# Interface mutations in a nanobody against UPF0102 protein SAMN05216323_106718

The target is the UPF0102 protein SAMN05216323_106718 from Bacteroidota.

Target sequence: MDARFELGKVGEAKALEFLVANHFEILETNWLHGHKELDIVARKDGLIHVVEVKTRASAYHEEPKEAVNRRKQKNIVEAADAFIVKHKLLEEVQFDIVSIVIEPVTGKMELEYIPDAFYPGL

Starting nanobody, numbered sequentially along the chain: QVQLVESGGGLVQAGGSLRLSCAASGSDFILIAMGWYRQAPGKQREVVATSFLSGDTKYADSVKGRFTISRDNDKNTVDLQMNNLKPEDTADYYCRALALAFTGGAPYYWGQGTQVTVSS

All structures and binding outcomes described here are computational predictions, with no experimental measurement behind them.

## CDR2 and the target helix

Mutating the binder's leucine 53 to isoleucine decreases predicted affinity relative to the starting design, which serves as the reference until a mutant improves on it. Leu53 lies in CDR2 and only grazes Glu17, on a helix of the target. The mutant cannot be placed reliably on the target, and so marginal an original contact does not explain the loss.

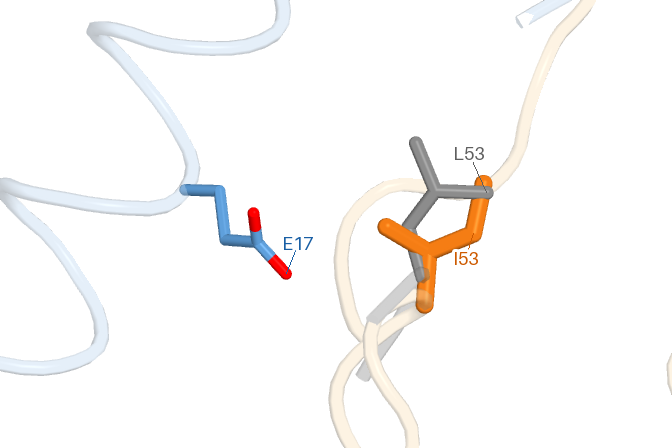
Leucine 53 to isoleucine beside target Glu17, with the old side chain in gray, the new one in orange and the target in blue. Dashes in these pictures mark polar contacts in a single prediction; the text follows the consensus of the predictions, so the two can differ.

The serine 54 to glycine mutant should bind the target much as the reference does. Binder Ser54 hydrogen bonds to target Glu17 through both its side chain and its backbone, and glycine keeps only the backbone bond. The hydroxyl therefore seems dispensable in this setting, but its removal brings no advantage, and serine stays.

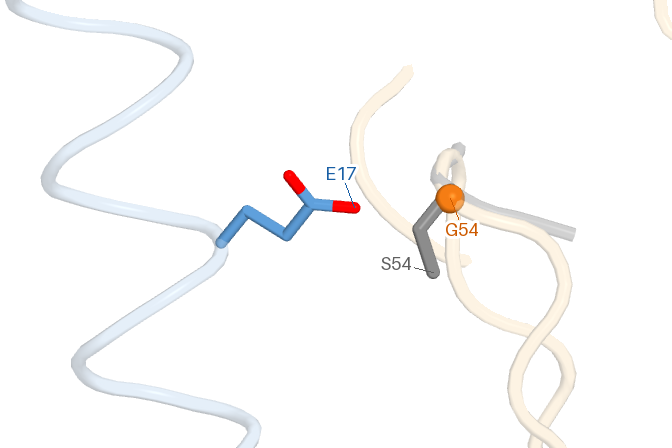
Serine 54 to glycine, shown with target Glu17.

## CDR3 and the target strand

The predicted outcome of mutating glycine 105 to threonine is a loss of binding. In the reference, this CDR3 glycine hydrogen bonds through its backbone to target Glu28 and Thr29, pairing main chain to main chain with the latter. The mutant has no dependable bound arrangement. A β-branched side chain may obstruct the close approach that such pairing requires.

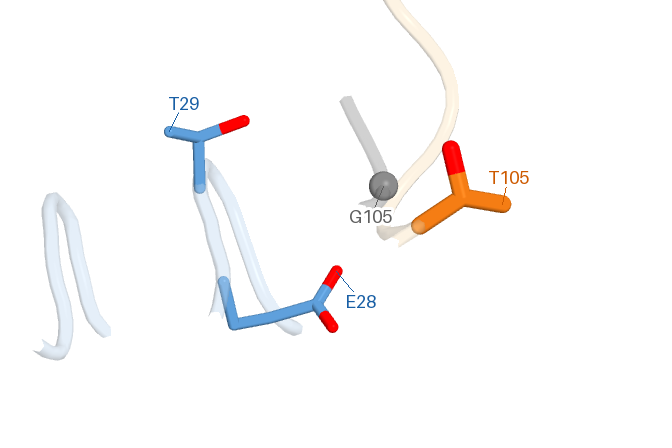
Glycine 105 to threonine, with target Glu28 and Thr29.

The computed affinity of the glycine 105 to aspartate mutant also decreases. Its position on the target is uncertain, so the fate of the glycine's backbone bonds is unknown. A carboxylate near target Glu28 could be repelled, although the result with neutral threonine suggests that charge need not be the cause.

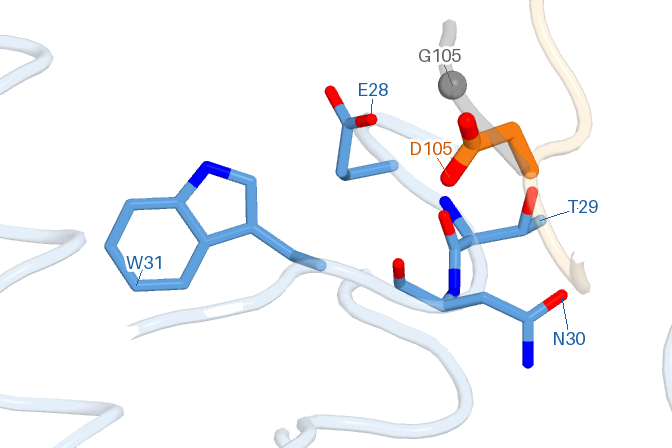
Glycine 105 to aspartate, laid onto the pose of the reference, with target Glu28, Thr29, Asn30 and Trp31.

The glycine 105 to serine mutant should bind less avidly than the reference. Again, no trustworthy complex emerges in which to look for the bonds to target Glu28 and Thr29. Since even a small, uncharged side chain is unfavorable, the loop probably depends on glycine's compactness or on backbone angles that other residues adopt poorly.

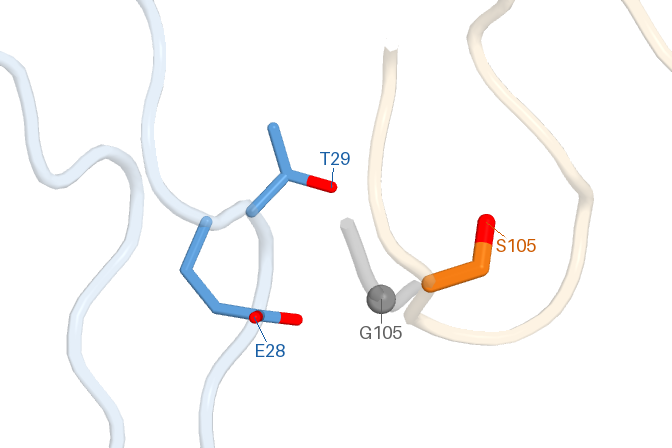
Glycine 105 to serine, next to target Glu28 and Thr29.

The modelled outcome of mutating tyrosine 108 to histidine is a large loss of binding. Binder Tyr108, further along CDR3, rests against the target strand residue Ile26 and hydrogen bonds to its backbone. The histidine mutant yields no well-defined binding mode. Histidine is aromatic and can form hydrogen bonds, but it may be too short to combine the two roles of tyrosine. The starting design remains the reference.

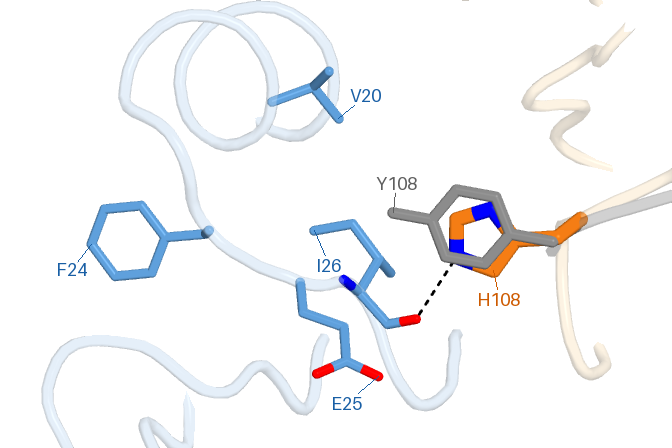
Tyrosine 108 to histidine among target Val20, Phe24, Glu25 and Ile26.

## CDR1 and CDR2 along the helix

Predicted affinity increases when lysine 58 is mutated to glutamine. Binder Lys58, in CDR2, only brushes target Ala21 and His23, where the helix gives way to a loop. Gln58 lies against Ala21 and hydrogen bonds to its backbone, while binder Phe52 also gains contact with Ala21. Carbonyl groups at the end of a helix often lack partners, which may explain why an amide donor suits this site. The mutant becomes the reference.

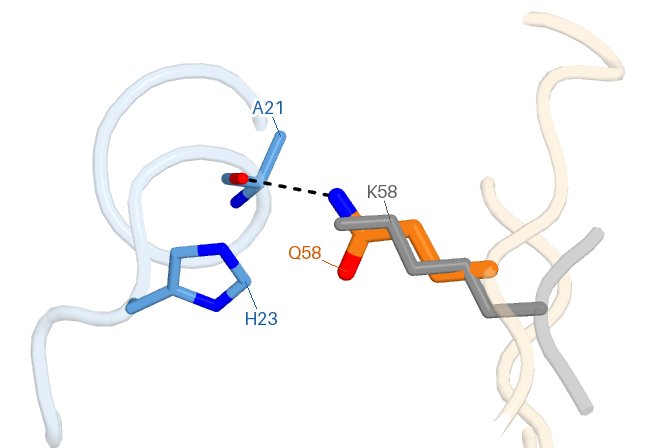
Lysine 58 to glutamine, with target Ala21 and His23.

The phenylalanine 29 to tryptophan mutant should bind about as well as this reference. Binder Phe29, in CDR1, has no persistent contact with the target, and the larger indole just reaches target Arg4 and Phe5. Elsewhere, binder Ile30 gains contact with target Lys9, and binder Gly105 makes a backbone hydrogen bond to target Glu28. These additions apparently amount to little, and the mutation is not kept.

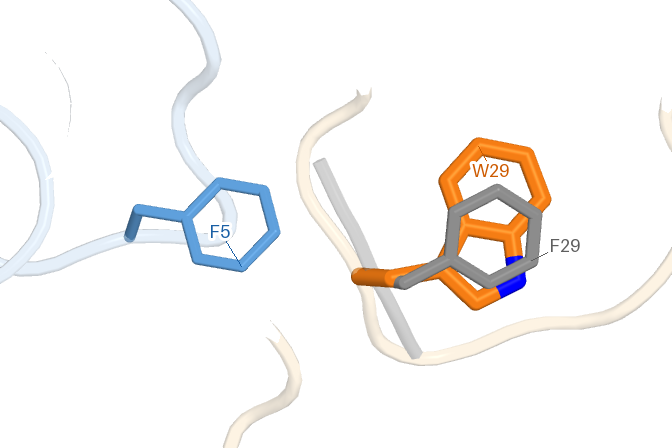
Phenylalanine 29 to tryptophan, near target Phe5.

The expected outcome of mutating isoleucine 32 to valine is a gain in binding. Both side chains at this CDR1 position sit against Ala13, Leu16 and Glu17 of the target helix. The only new feature is that binder Asp56 comes close to the similarly charged target Glu17, so the contacts do not account for the gain. Possibly the smaller hydrophobic side chain fits the helix more comfortably. Val32 joins Gln58 in the reference.

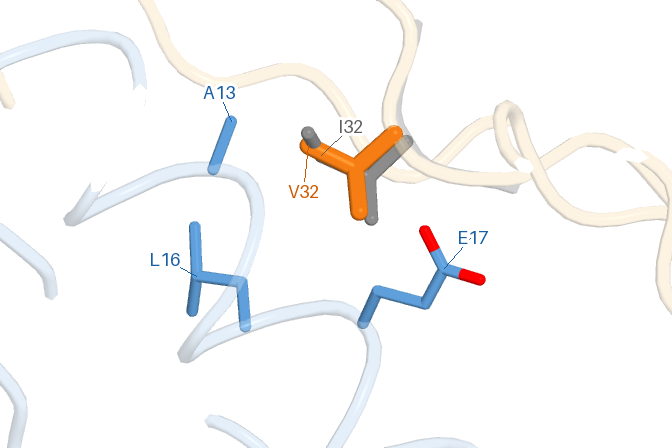
Isoleucine 32 to valine against target Ala13, Leu16 and Glu17.

## Strand and helix contacts of CDR3 and CDR2

The predicted affinity of the tyrosine 108 to glutamate mutant decreases sharply. Whereas the binder's tyrosine engages target Ile26 through both packing and a hydrogen bond, glutamate holds no lasting contact with the target. A carboxylate offers neither a broad nonpolar face nor a donor for a backbone carbonyl, and either deficit could contribute.

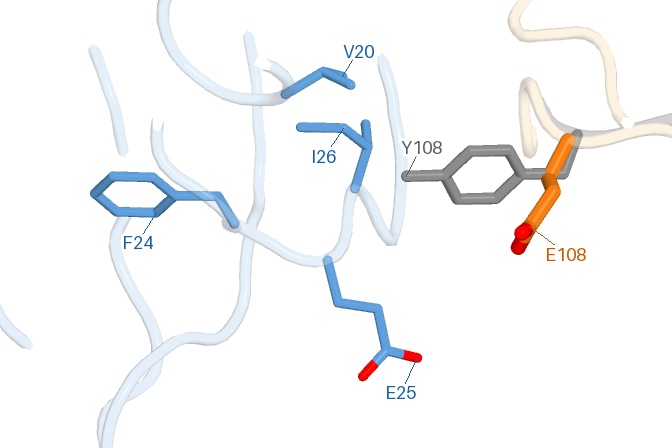
Tyrosine 108 to glutamate, with target Val20, Phe24, Glu25 and Ile26.

The leucine 53 to lysine mutant should bind essentially as the reference does. A positive charge near target Glu17 might form a salt bridge, but the lysine merely skims that residue, as leucine does. Binder Phe102 gains a backbone hydrogen bond to target Lys9 without evident benefit. Proximity to an opposite charge appears insufficient here, and Leu53 is retained.

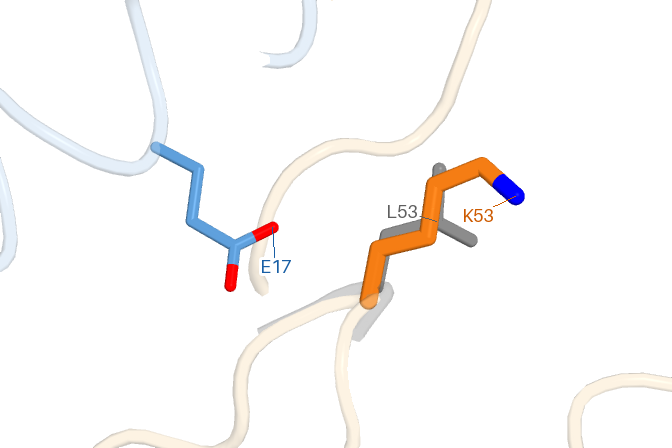
Leucine 53 to lysine, beside target Glu17.

The computed outcome of mutating glycine 105 to isoleucine is a loss of binding. Binder Ile105 keeps a backbone hydrogen bond to target Glu28 but loses the main-chain pairing with target Thr29. Small, polar, acidic and hydrophobic replacements are thus all unfavorable, which supports the inference that a side chain here disturbs the way the loop meets the strand.

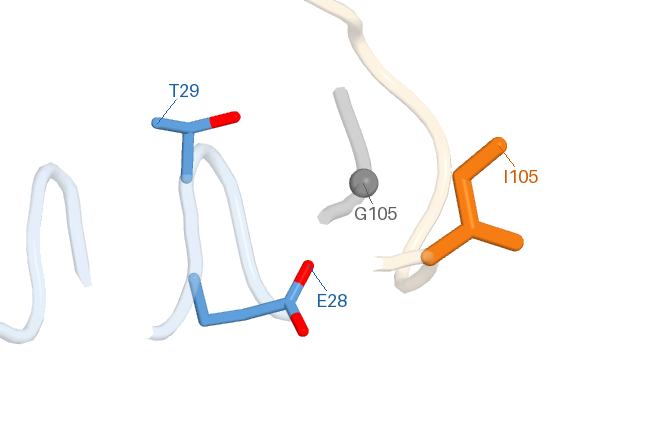
Glycine 105 to isoleucine, with target Glu28 and Thr29.

Modelled affinity decreases when glutamine 58 is mutated to asparagine. The binder's glutamine packs against target Ala21 and bonds to its backbone, whereas asparagine makes only glancing contact with it. The two residues carry the same amide and differ by one methylene group, so reach is the likely requirement.

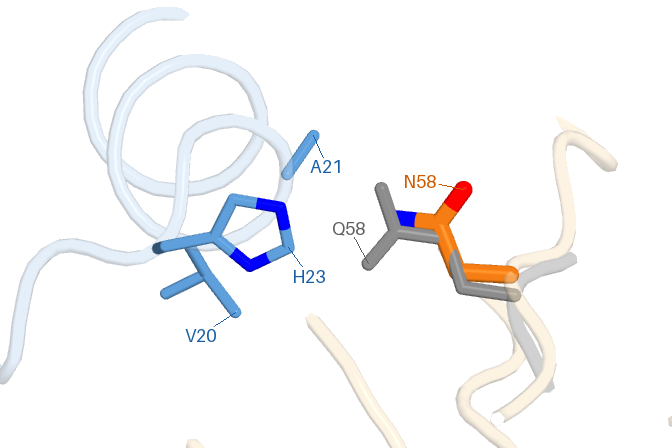
Glutamine 58 to asparagine, near target Val20, Ala21 and His23.

The phenylalanine 52 to leucine mutant should bind less avidly than the reference. At this CDR2 position, leucine meets the same target residues as phenylalanine: Glu17, Val20 and Ala21. Binder Leu53 even gains a backbone hydrogen bond to Glu17, and binder Asp56 no longer lies close to that carboxylate. These changes do not explain the loss, but the flat aromatic ring may cover the helix more fully than leucine can.

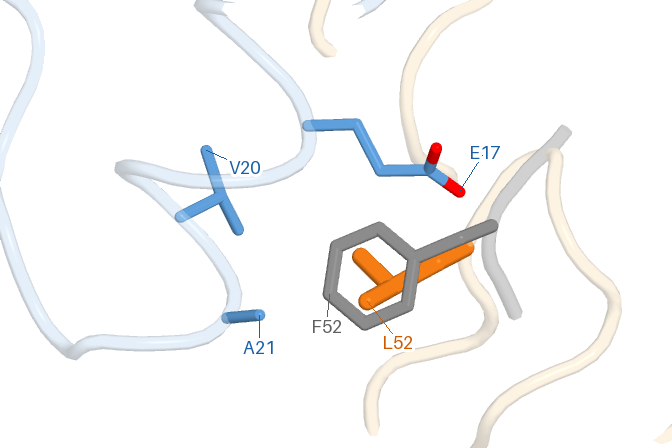
Phenylalanine 52 to leucine against target Glu17, Val20 and Ala21.

The predicted outcome of mutating tyrosine 108 to lysine is a severe loss of binding. The tyrosine's hold on target Ile26 gives way to a complex too uncertain to interpret. Lysine has length and a hydrogen bond donor but no ring. Taken with histidine and glutamate, it suggests that the site needs a large, rigid aromatic group with a donor at its tip.

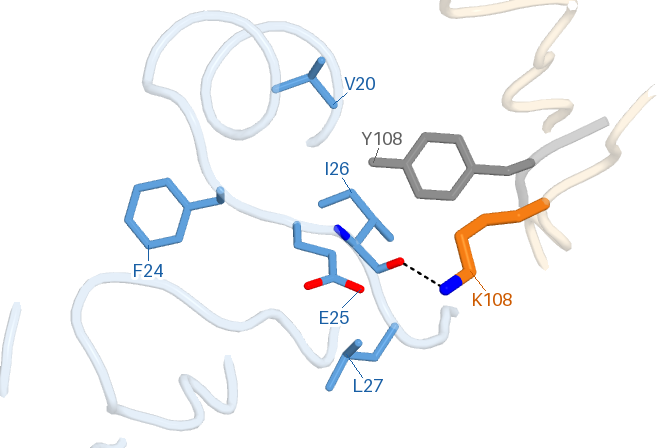
Tyrosine 108 to lysine, with target Val20, Phe24, Glu25, Ile26 and Leu27.

The computed affinity of the phenylalanine 52 to lysine mutant falls steeply. Binder Lys52 loses target Val20 and scarcely reaches target Glu17 and Ala21. The disturbance also spreads: binder Val32 parts from target Leu16, binder Ser54 loses its side-chain bond to Glu17, and binder Asp56 is no longer near Glu17. Because lysine fares much worse than the reference and leucine less drastically so, a hydrophobic residue here probably helps to seat both CDR1 and CDR2.

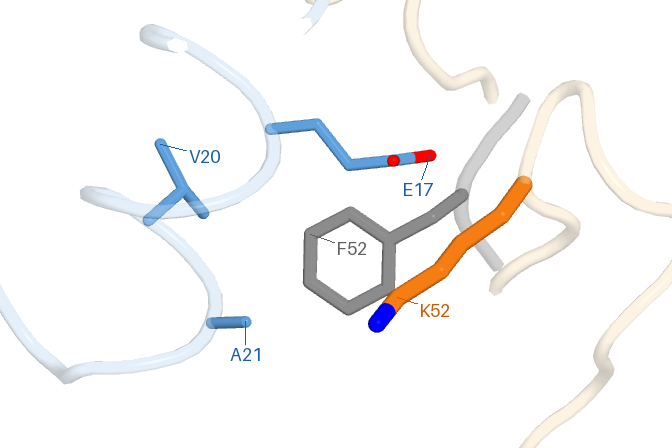
Phenylalanine 52 to lysine, with target Glu17, Val20 and Ala21.

The proline 107 to arginine mutant should bind more avidly than the reference. Binder Pro107, in CDR3, lies against target Ile26 and Thr29, yet arginine makes no stable contact of its own. Instead, new backbone hydrogen bonds join binder Gly104 to target Lys9 and binder Ala106 to target Thr29. Binder Leu98 and Leu100 give up their packing against target Val20 and Thr29, respectively, and binder Asp56 ceases to crowd target Glu17.

The benefit may therefore come from lifting proline's constraint on the backbone and letting the loop resettle. With no other replacement to compare, that effect cannot be separated from a contribution by arginine itself. Arg107 is carried into the reference.

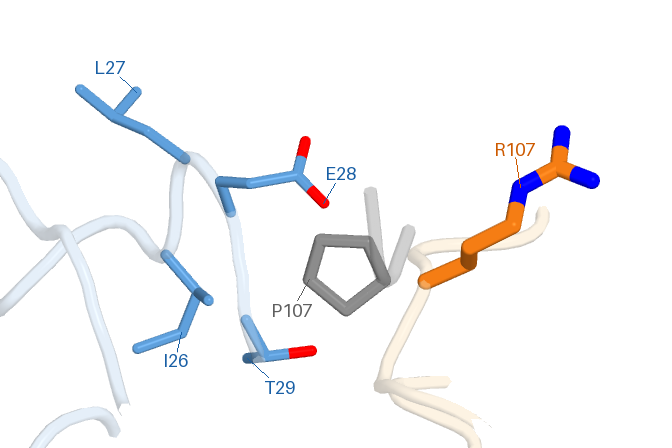
Proline 107 to arginine alongside target Ile26, Leu27, Glu28 and Thr29.

Predicted affinity is maintained when leucine 53 is mutated to isoleucine in this reference. Binder Leu53 now has a backbone hydrogen bond to target Glu17, whereas isoleucine only lightly touches target Met1 and Glu17. The mutation is not adopted. It is unfavorable in the starting design and neutral here, which suggests that its effect depends on the rest of the binder.

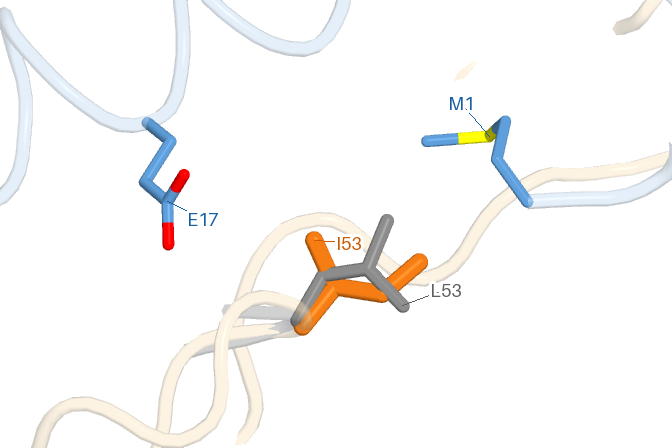
Leucine 53 to isoleucine, with target Met1 and Glu17.

## The interface as a whole

The best design combines lysine 58 to glutamine, isoleucine 32 to valine and proline 107 to arginine. It is predicted to bind far better than the starting nanobody, and its interface is modelled with confidence.

Final sequence: QVQLVESGGGLVQAGGSLRLSCAASGSDFILVAMGWYRQAPGKQREVVATSFLSGDTQYADSVKGRFTISRDNDKNTVDLQMNNLKPEDTADYYCRALALAFTGGARYYWGQGTQVTVSS

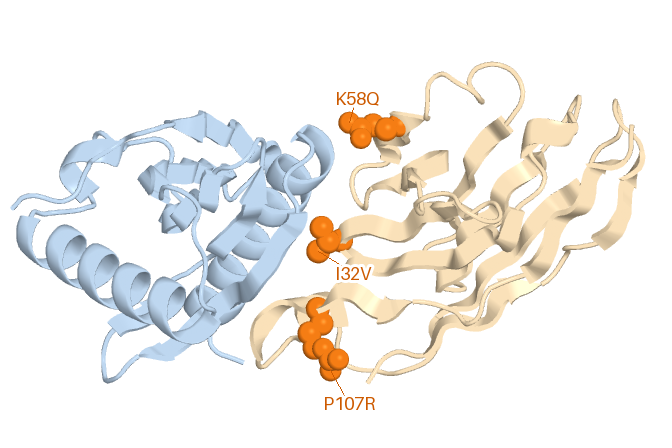
The whole final complex, with the target in pale blue, the binder in pale orange and the side chains that differ from the start as orange spheres.

The predictions favor a binder that covers the target helix with hydrophobic side chains. Binder position 52 does best with phenylalanine over target Glu17, Val20 and Ala21, and position 32 prefers valine to isoleucine against target Ala13, Leu16 and Glu17. Binder Ile30 and Leu100 extend this surface, although neither is tested by mutation. At the end of the helix, position 58 benefits from an amide long enough to reach the backbone of target Ala21.

Along the target strand, the predictions favor tyrosine at binder position 108, where it both packs against and hydrogen bonds to target Ile26. They also favor a CDR3 able to bond through its backbone to target Lys9 and Thr29, with arginine in preference to proline at 107. Glycine is preferred at 105, although all its replacements are assessed alongside Pro107, and it is not among the final design's direct contacts.

The changes most clearly disfavored are replacing binder Tyr108 and putting lysine at 52, followed by adding a side chain at 105, shortening Gln58 and exchanging the ring of Phe52 for leucine. Extra bulk at binder position 29 and a positive charge at 53 bring no predicted benefit.